The target is a manganese transport regulator from the Microgenomates group.

Target sequence: MKKKLSEPNEDYLERICELLDSKSYARVTDIAEELRVKPASVTAMLHKLENDGYVIREAYRGFSLTKEGSSVGKKIQKRHEILTRFLTFLKVDPKVVAEDIDGLEHHLSDQTLIKLENFLNQMAVK

Starting antibody Fv, with heavy chain (HC) and light chain (LC) each numbered sequentially: VH: QVQLQQSGSELVRPGASVKLSCKASGYLSTYDYFHWVKQRPGQGLEWIGTIEADKGRTYYDEKFKNKATLTVDTSSSTAFMQLSSLTSEDSAVYFCTREIINEEEDWTKFYWGQGTLVTVSA VL: QAVVTQESALTTSPGETVTLTCRSSTGAVTEGNGANWVQEKPDHFFTGLIGDTNNRNPGVPARFSGSLIGHKAALTITGAQTEDESVYFCALNYNGLKVFGGGTKLTVL

In silico complex, binder last:
């Protein structure tokens, strides 16, 4: 049975995935700024994620995501997207949307999110 | 201020092996990398390989994968390169370099050793 | 196999600004290539100048700077001095594999 990742672990993987997609590399300081944590905390988390099989130190000065790490990162990105569409559909203020998604995206089941996306797609057709 | 001290020149026979050393000042950390570089007379610089001081992970240019072996002894702050099956093509000056990368503070420093002359002579 | 290309020779005069470039055969040079610049003085005396594109090494004069310009890595010497006459090498990193350029001979007249 796969070990469930903590919310901080998933946030790191999501952010790394986004940085690698946008500029093909990520700096410790980039992640620290995005997550509003100290750079030393980023370094410690990257070592933990590497040991757990989600991050590879690809080469000196660089790191990337394993297939498992990329899968987690993209899954959280997709959850983020679906929840943003939903809360925006409900006309929730953008600042509140951002705060609520940080709390929600790690806790909903895959089934719930699939049904939510299907609902949203049906509303967009109509 | 001498940051890297390389071992003395070597005169060796074809087919032999040689182990070059490169002693760094101070202690090695998770931020330390050693690069090895070859320079033959009248030619530019060739990167041979890199070793991470912390985990000992190595990266080699394809041309040197079966020629060079990189190691580090953290207790002595010394990097090593062993060159095997020496031929005249291996006669060169070999440099070690130390790169210190602090990803948390976003800075780097790097230093070159004085070089070690290896002469392969029948 | 990546090829890194530098000007073979450049000439400048004391007090002038000169820029040396470092081009990659694989495309634009980025921060991910971590460009290094090193100076070779006679008798194989190498001094590291710039690491990670723009990080000036301790003790290196402020007239030396590194940057990315027009898809290339660049070493700029602002106010060249006669002692800057040297050969300058750049190196680019490709996921842990380093490739050196052929070197630029800078003459200061």
């Amino acid at each position: 049975m796969k070990k469930k990742l903590s919310e901080p672990n998933e946030d790191y993987l999501e952010r790394i995935c986004e940085l690698l997609d946008s500029k093909s590399y990520a700096r410790v300081t980039d992640i620290a700024e995005e997550l509003r944590v100290k750079p030393a905390s980023v370094t410690a988390m990257l070592h933990k994620l590497e040991n757990d099989g989600y991050v590879i130190r690809e080469a000196y000065r660089g790191f990337s995501l394993t297939k498992e790490g990329s899968s987690v990162g993209k899954k959280i990105q997709k959850r983020h997207e679906i929840l943003t569409r939903f809360l925006t559909f409900l006309k929730v203020d953008p600042k509140v949307v951002a705060e609520d998604i940080d709390g929600l995206e790690h806790h909903l089941s895959d089934q719930t999110l699939i049904k939510l996306e299907n609902f949203l797609n049906q509303m967009a057709v109509k | 201020q001498v940051q890297l001290q390389q071992s003395g020149s070597e005169l060796v026979r074809p087919g032999a092996s040689v182990k070059l050393s490169c002693k760094a000042s101070g202690y090695l950390s998770t931020y330390d990398y050693f690069h090895w570089v070859k320079q033959r007379p009248g030619q530019g610089l060739e990167w041979i390989g890199t070793i991470e001081a912390d985990k000992g992970r190595t990266y080699y240019d394809e041309k040197f994968k079966n020629k060079a072996t990189l190691t580090v002894d953290t207790s002595s702050s010394t990097a090593f390169m062993q060159l095997s099956s020496l031929t005249s093509e291996d006669s060169a000056v070999y440099f070690c370099t130390r790169e210190i990368i602090n990803e948390e503070e976003d800075w780097t420093k790097f230093y070159w050793g004085q070089g070690t002359l290896v002469t392969v002579s029948a | 196999q990546a090829v890194v290309t530098q000007e073979s020779a450049l000439t400048t005069s004391p007090g002038e600004t000169v820029t040396l470039t470092c081009r990659s055969s694989t495309g634009a040079v980025t921060e991910g290539n971590g460009a290094n610049w090193v100076q070779e003085k006679p008798d194989h005396f190498f001094t590291g100048l710039i690491g990670d594109t723009n990080n000036r090494n301790p003790g290196v004069p402020a007239r030396f700077s590194g940057s990315l310009i027009g898809h290339k890595a660049a070493l700029t010497i602002t106010g060249a001095q006669t002692e800057d006459e040297s050969v300058y090498f750049c190196a680019l990193n490709y996921n842990g594999l380093k490739v050196f350029g052929g070197g630029t001979k800078l003459t200061v007249l």

Nothing here was measured in the laboratory, and all structures and effects on binding are computational predictions.

Round 1 changes LC asparagine 95 to histidine, and the design ranks better than the starting antibody. In CDR-L3, Asn95 only grazes target Glu58, whereas His95 lies against it and forms a hydrogen bond. The larger ring probably brings a donor within reach of the carboxylate. This design becomes the baseline for the next comparison.

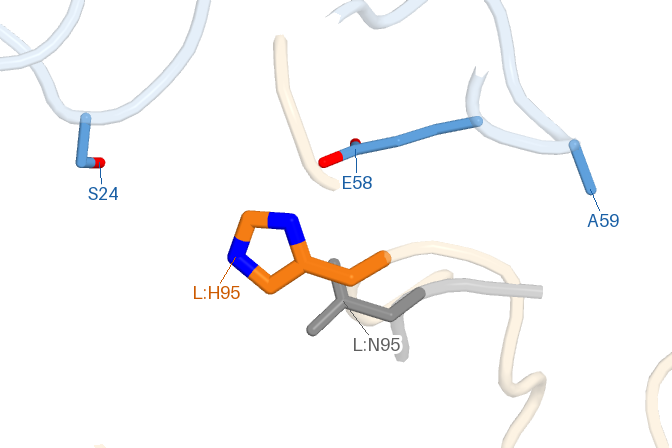
LC asparagine 95 to histidine near target Glu58 and Ala59, with the old side chain gray, the new one orange and target residues blue. Dashes in these pictures mark polar contacts in a single prediction; the text goes by what most predictions agree on, which may be fewer bonds.

Round 2 combines HC tyrosine 33 to arginine, HC glutamate 99 to asparagine, HC glutamate 104 to arginine and LC glutamate 31 to serine. Predicted binding is reduced. The antibody adopts a different pose: HC residue 33 moves from target Ala59 to Ala124, residue 99 from Tyr60 to the Lys126 backbone, and residue 104 from Pro39, Ala40 and Thr43 to Leu90 and Lys91. LC Ser31 loses the glutamate's hold on target Tyr25 and Arg27. So much added positive charge may suit the original, arginine-rich site poorly, but no single substitution can be blamed. None is kept.

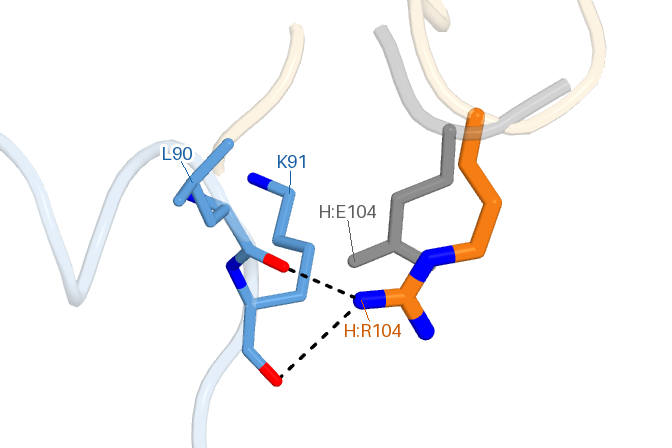
HC glutamate 104 to arginine beside target Leu90 and Lys91, with the old binder laid onto the new pose.

In round 3, HC glutamate 104 to aspartate is predicted to be deleterious. The shorter CDR-H3 side chain still touches target Pro39 and Ala40 and hydrogen-bonds to Thr43, but it no longer packs against that threonine. Since the charge is the same, the extra methylene of glutamate seems to matter for fitting this helix. Glu104 stays.

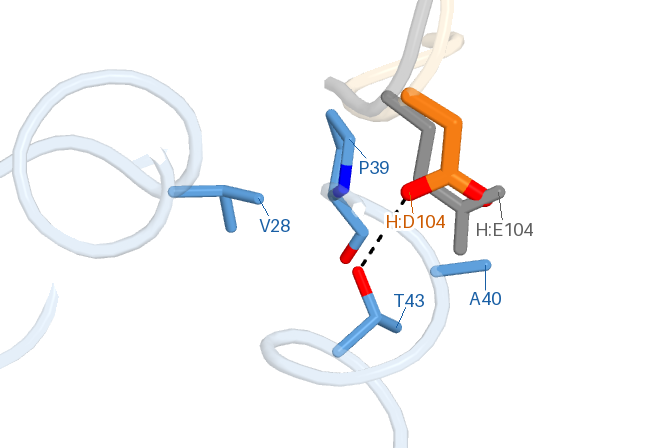
HC glutamate 104 to aspartate with target Val28, Pro39, Ala40 and Thr43.

Round 4 introduces HC threonine 30 to tryptophan, HC glutamate 99 to tryptophan, LC glycine 32 to aspartate and LC glycine 96 to leucine. The modelled interface deteriorates sharply. Some residues do gain contacts: HC Trp30 reaches target Thr43, His47 and Arg57, LC Asp32 engages Ser24 and Tyr25, and LC Leu96 covers Glu58 and Ala59. However, the pose shifts, HC residue 99 leaves target Tyr60, and HC Asp106 loses its salt bridge to target Arg61. The combined bulk may displace the loops, outweighing the local gains. The baseline stands.

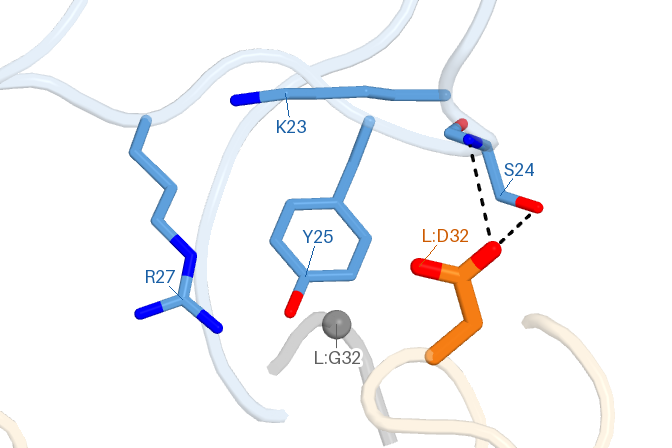
LC glycine 32 to aspartate among target Lys23, Ser24, Tyr25 and Arg27.

Round 5 takes LC aspartate 52 to valine, which is predicted to destabilize the complex. In CDR-L2, Asp52 forms salt bridges with target Arg27 and Arg61 and a hydrogen bond with Tyr60. Valine merely rests against Arg61, and the backbone hydrogen bond from LC Glu31 to target Arg27 also disappears. A nonpolar group apparently cannot replace a carboxylate between these arginines, and Asp52 is retained.

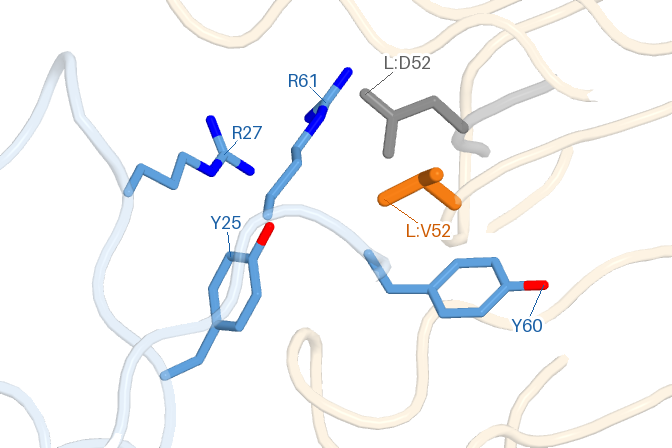
LC aspartate 52 to valine with target Tyr25, Arg27, Tyr60 and Arg61.

With LC glycine 96 to alanine in round 6, predicted binding is improved. Gly96 only brushes target Ala59, while Ala96 makes a backbone hydrogen bond to Tyr60. HC Tyr33 and Thr50 also close around Tyr60, although HC Glu99 loses it and LC His95 stops packing on target Glu58. Because the new bond uses the backbone, the benefit may come from a subtle resettling of the loops. Ala96 enters the baseline.

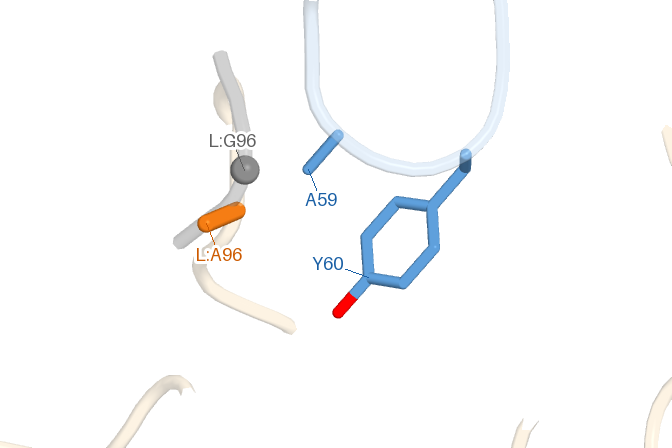
LC glycine 96 to alanine beside target Ala59 and Tyr60.

Round 7, LC glycine 32 to methionine, is predicted to be neutral. Glycine in this CDR-L1 position hardly reaches the target, whereas methionine lies against Lys23 and Tyr25 and adds a backbone hydrogen bond to the latter. Meanwhile, LC Glu31 trades its packing on target Tyr25 for a salt bridge with Lys23, and HC Glu99 replaces HC Asp106 and Trp107 at target Arg61. Gains and losses appear to cancel, and the substitution is dropped.

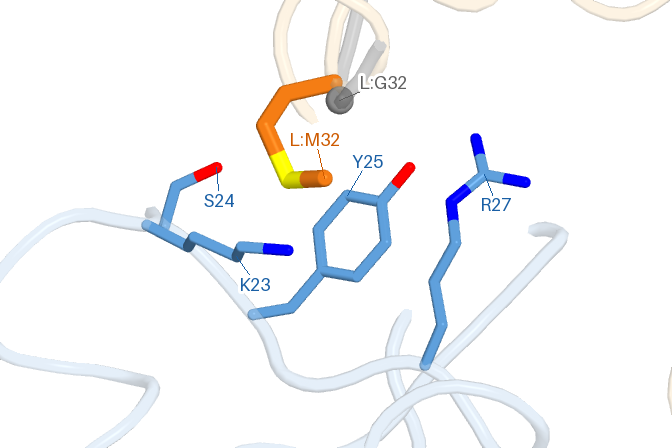
LC glycine 32 to methionine near target Lys23, Ser24, Tyr25 and Arg27.

Round 8 brings together HC glutamate 99 to methionine, HC glutamate 103 to isoleucine, HC tryptophan 107 to isoleucine and LC asparagine 93 to glutamate. The set is predicted to stabilize the complex. HC Met99 packs on target Tyr60, where the glutamate had no lasting contact. LC Glu93 stays against that ring and adds a salt bridge to target Arg61. HC Ile103 keeps target Val28 but gives up Arg57, Arg61 and Gly62, and HC Ile107 loses the backbone bond to Arg61.

Elsewhere, HC Thr30, Tyr31 and Asp54 take up target Arg57, while LC His95 loses its hydrogen bond to target Glu58. Greasy side chains beside nonpolar surfaces and an acid beside an arginine plausibly make a better match, though the individual contributions cannot be separated. All four substitutions join the baseline.

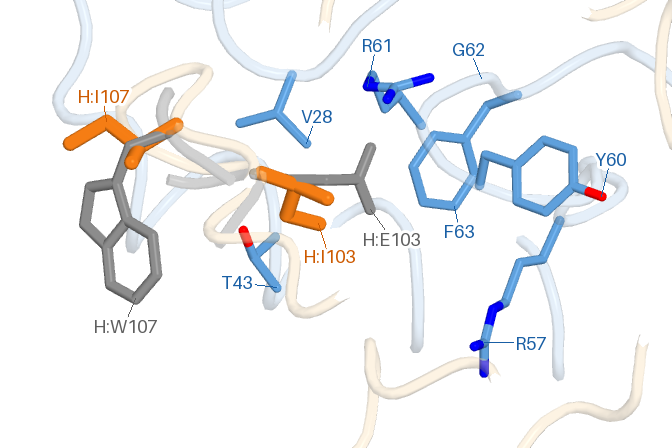
HC glutamate 103 to isoleucine and HC tryptophan 107 to isoleucine with target Val28, Arg57, Tyr60 and Arg61.

Round 9 returns LC alanine 96 to glycine, and predicted binding is unchanged. Glycine now makes the same backbone hydrogen bond to target Tyr60. The methyl group therefore seems dispensable in this background, showing how an earlier gain can depend on context. The baseline keeps alanine.

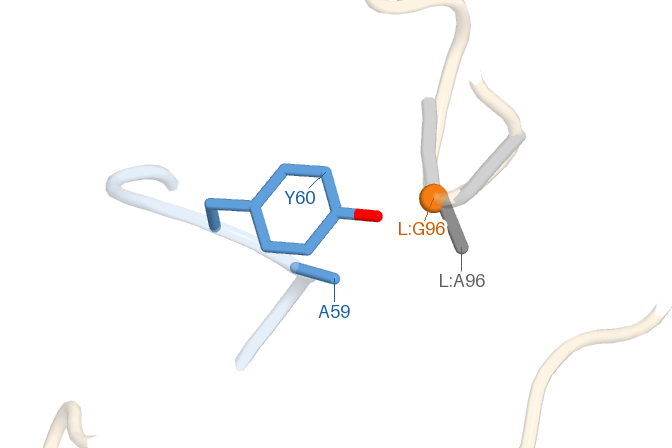
LC alanine 96 to glycine beside target Ala59 and Tyr60.

In round 10, LC lysine 98 to leucine ranks about the same. Neither side chain has a persistent contact with the target, which probably explains the indifference to charge at this CDR-L3 position. A salt bridge appears between HC Glu52 and target Arg57 without evident benefit. Lys98 remains.

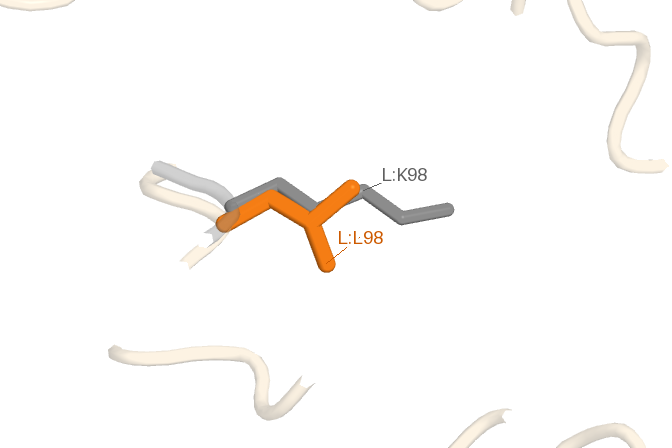
LC lysine 98 to leucine, with no target residue close enough to draw.

HC alanine 53 to threonine, in round 11, is predicted to be neutral. This CDR-H2 position stays clear of the target with either residue. HC Glu52 again pairs with target Arg57, and HC Lys55 no longer sits close to that like charge, but these adjustments seem to count for little. The substitution is not adopted.

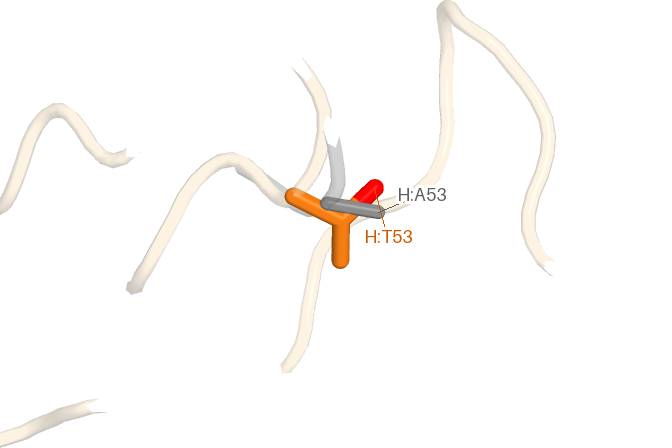
HC alanine 53 to threonine, with no target residue near enough to show.

Round 12 changes HC isoleucine 103 to tyrosine, and the design ranks worse. Isoleucine touches only target Val28, while tyrosine also reaches Arg61, Phe63 and the Tyr60 backbone. However, HC Tyr33 loses its hydrogen bonds to target Arg57 and that same backbone. The large ring may win its contacts at the expense of a more useful partner. Ile103 is kept.

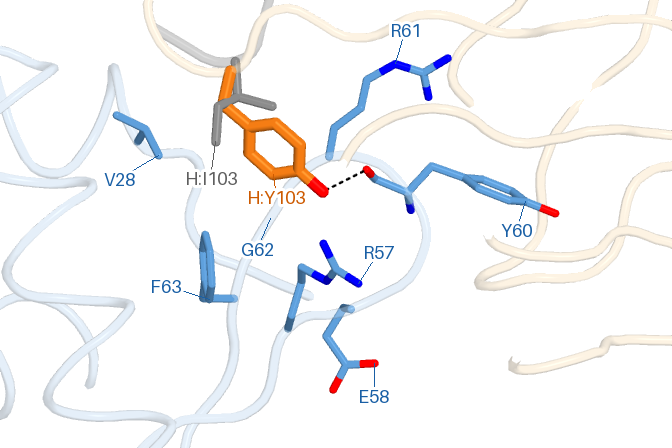
HC isoleucine 103 to tyrosine among target Val28, Arg57, Tyr60, Arg61 and Phe63.

Round 13, HC aspartate 54 to serine, leaves predicted binding unchanged. Serine scarcely touches target Arg57, so the aspartate's salt bridge is gone. HC Tyr33 also loses its bond to that arginine, and HC Lys55 parts from target Glu50. Nearby HC Glu52 pairs with target Arg57 and may compensate. The baseline retains Asp54.

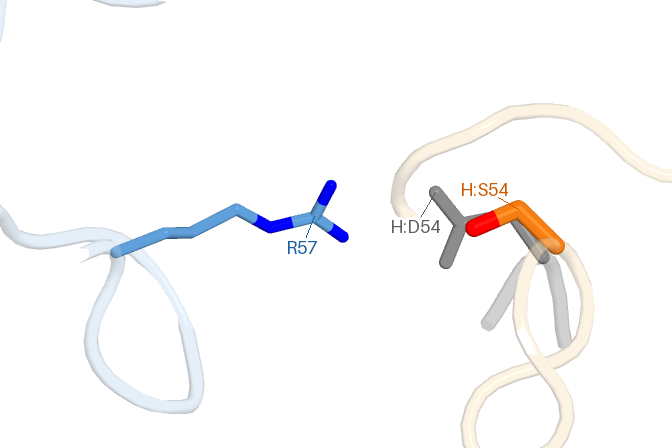
HC aspartate 54 to serine beside target Arg57.

In round 14, HC tyrosine 33 to glutamate is predicted to be strongly deleterious. In CDR-H1, Tyr33 packs on target Tyr60 and hydrogen-bonds to both its backbone and Arg57. Glutamate keeps only the packing, and HC Thr50 loses Tyr60 as well. The aromatic ring and its hydroxyl probably organize this part of the interface in a way that a flexible acid cannot. Tyr33 stays.

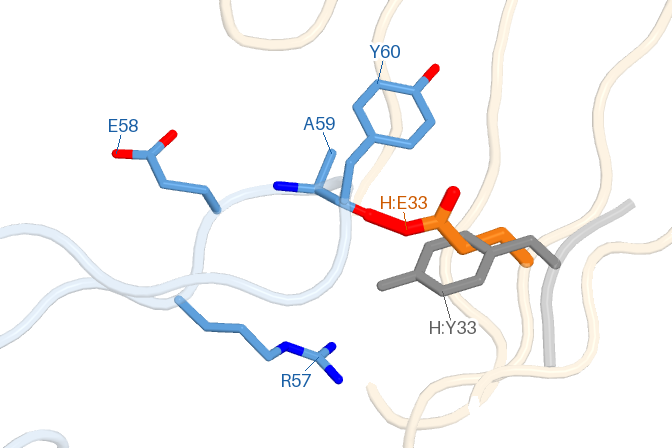
HC tyrosine 33 to glutamate with target Arg57, Glu58, Ala59 and Tyr60.

The best design overall is the one from round 8, carrying HC Met99, Ile103 and Ile107 with LC Glu93, His95 and Ala96. It ranks far better than the starting antibody, although confidence in its modelled interface is only moderate.

Final sequences: VH: QVQLQQSGSELVRPGASVKLSCKASGYLSTYDYFHWVKQRPGQGLEWIGTIEADKGRTYYDEKFKNKATLTVDTSSSTAFMQLSSLTSEDSAVYFCTRMIINIEEDITKFYWGQGTLVTVSA VL: QAVVTQESALTTSPGETVTLTCRSSTGAVTEGNGANWVQEKPDHFFTGLIGDTNNRNPGVPARFSGSLIGHKAALTITGAQTEDESVYFCALEYHALKVFGGGTKLTVL

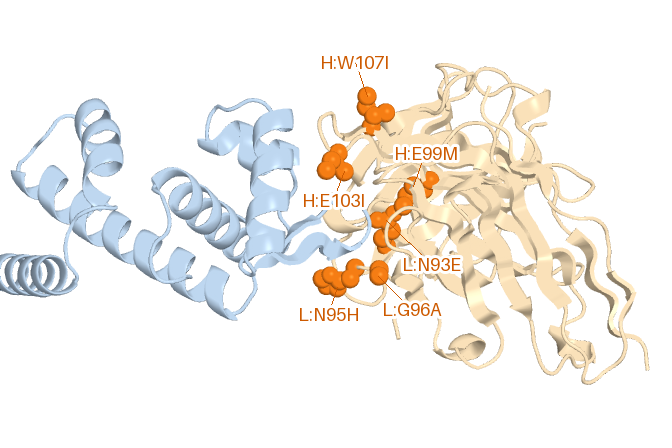
The whole final complex, with the target pale blue, the binder pale orange and side chains that differ from the start as orange spheres.

The predictions favor a binder that encloses target Tyr60 and meets the surrounding arginines with acids. Around Tyr60, they support an aromatic hydrogen-bond donor at HC Tyr33, backed by HC Thr50, nonpolar HC Met99 and Ile101, and a small residue at LC 96. Target Arg27 and Arg61 are best served by a carboxylate at LC Asp52, accompanied by HC Asp106 and LC Glu93. Isoleucine is preferred to tyrosine at HC 103 beside target Val28, and glutamate to aspartate at HC 104 against target Pro39, Ala40 and Thr43. HC 53, HC 54, LC 32 and LC 98 tolerate the single substitutions tried. The models argue against replacing HC Tyr33, removing the charge of LC Asp52, or adding bulk that gains contacts while disturbing those around target Tyr60.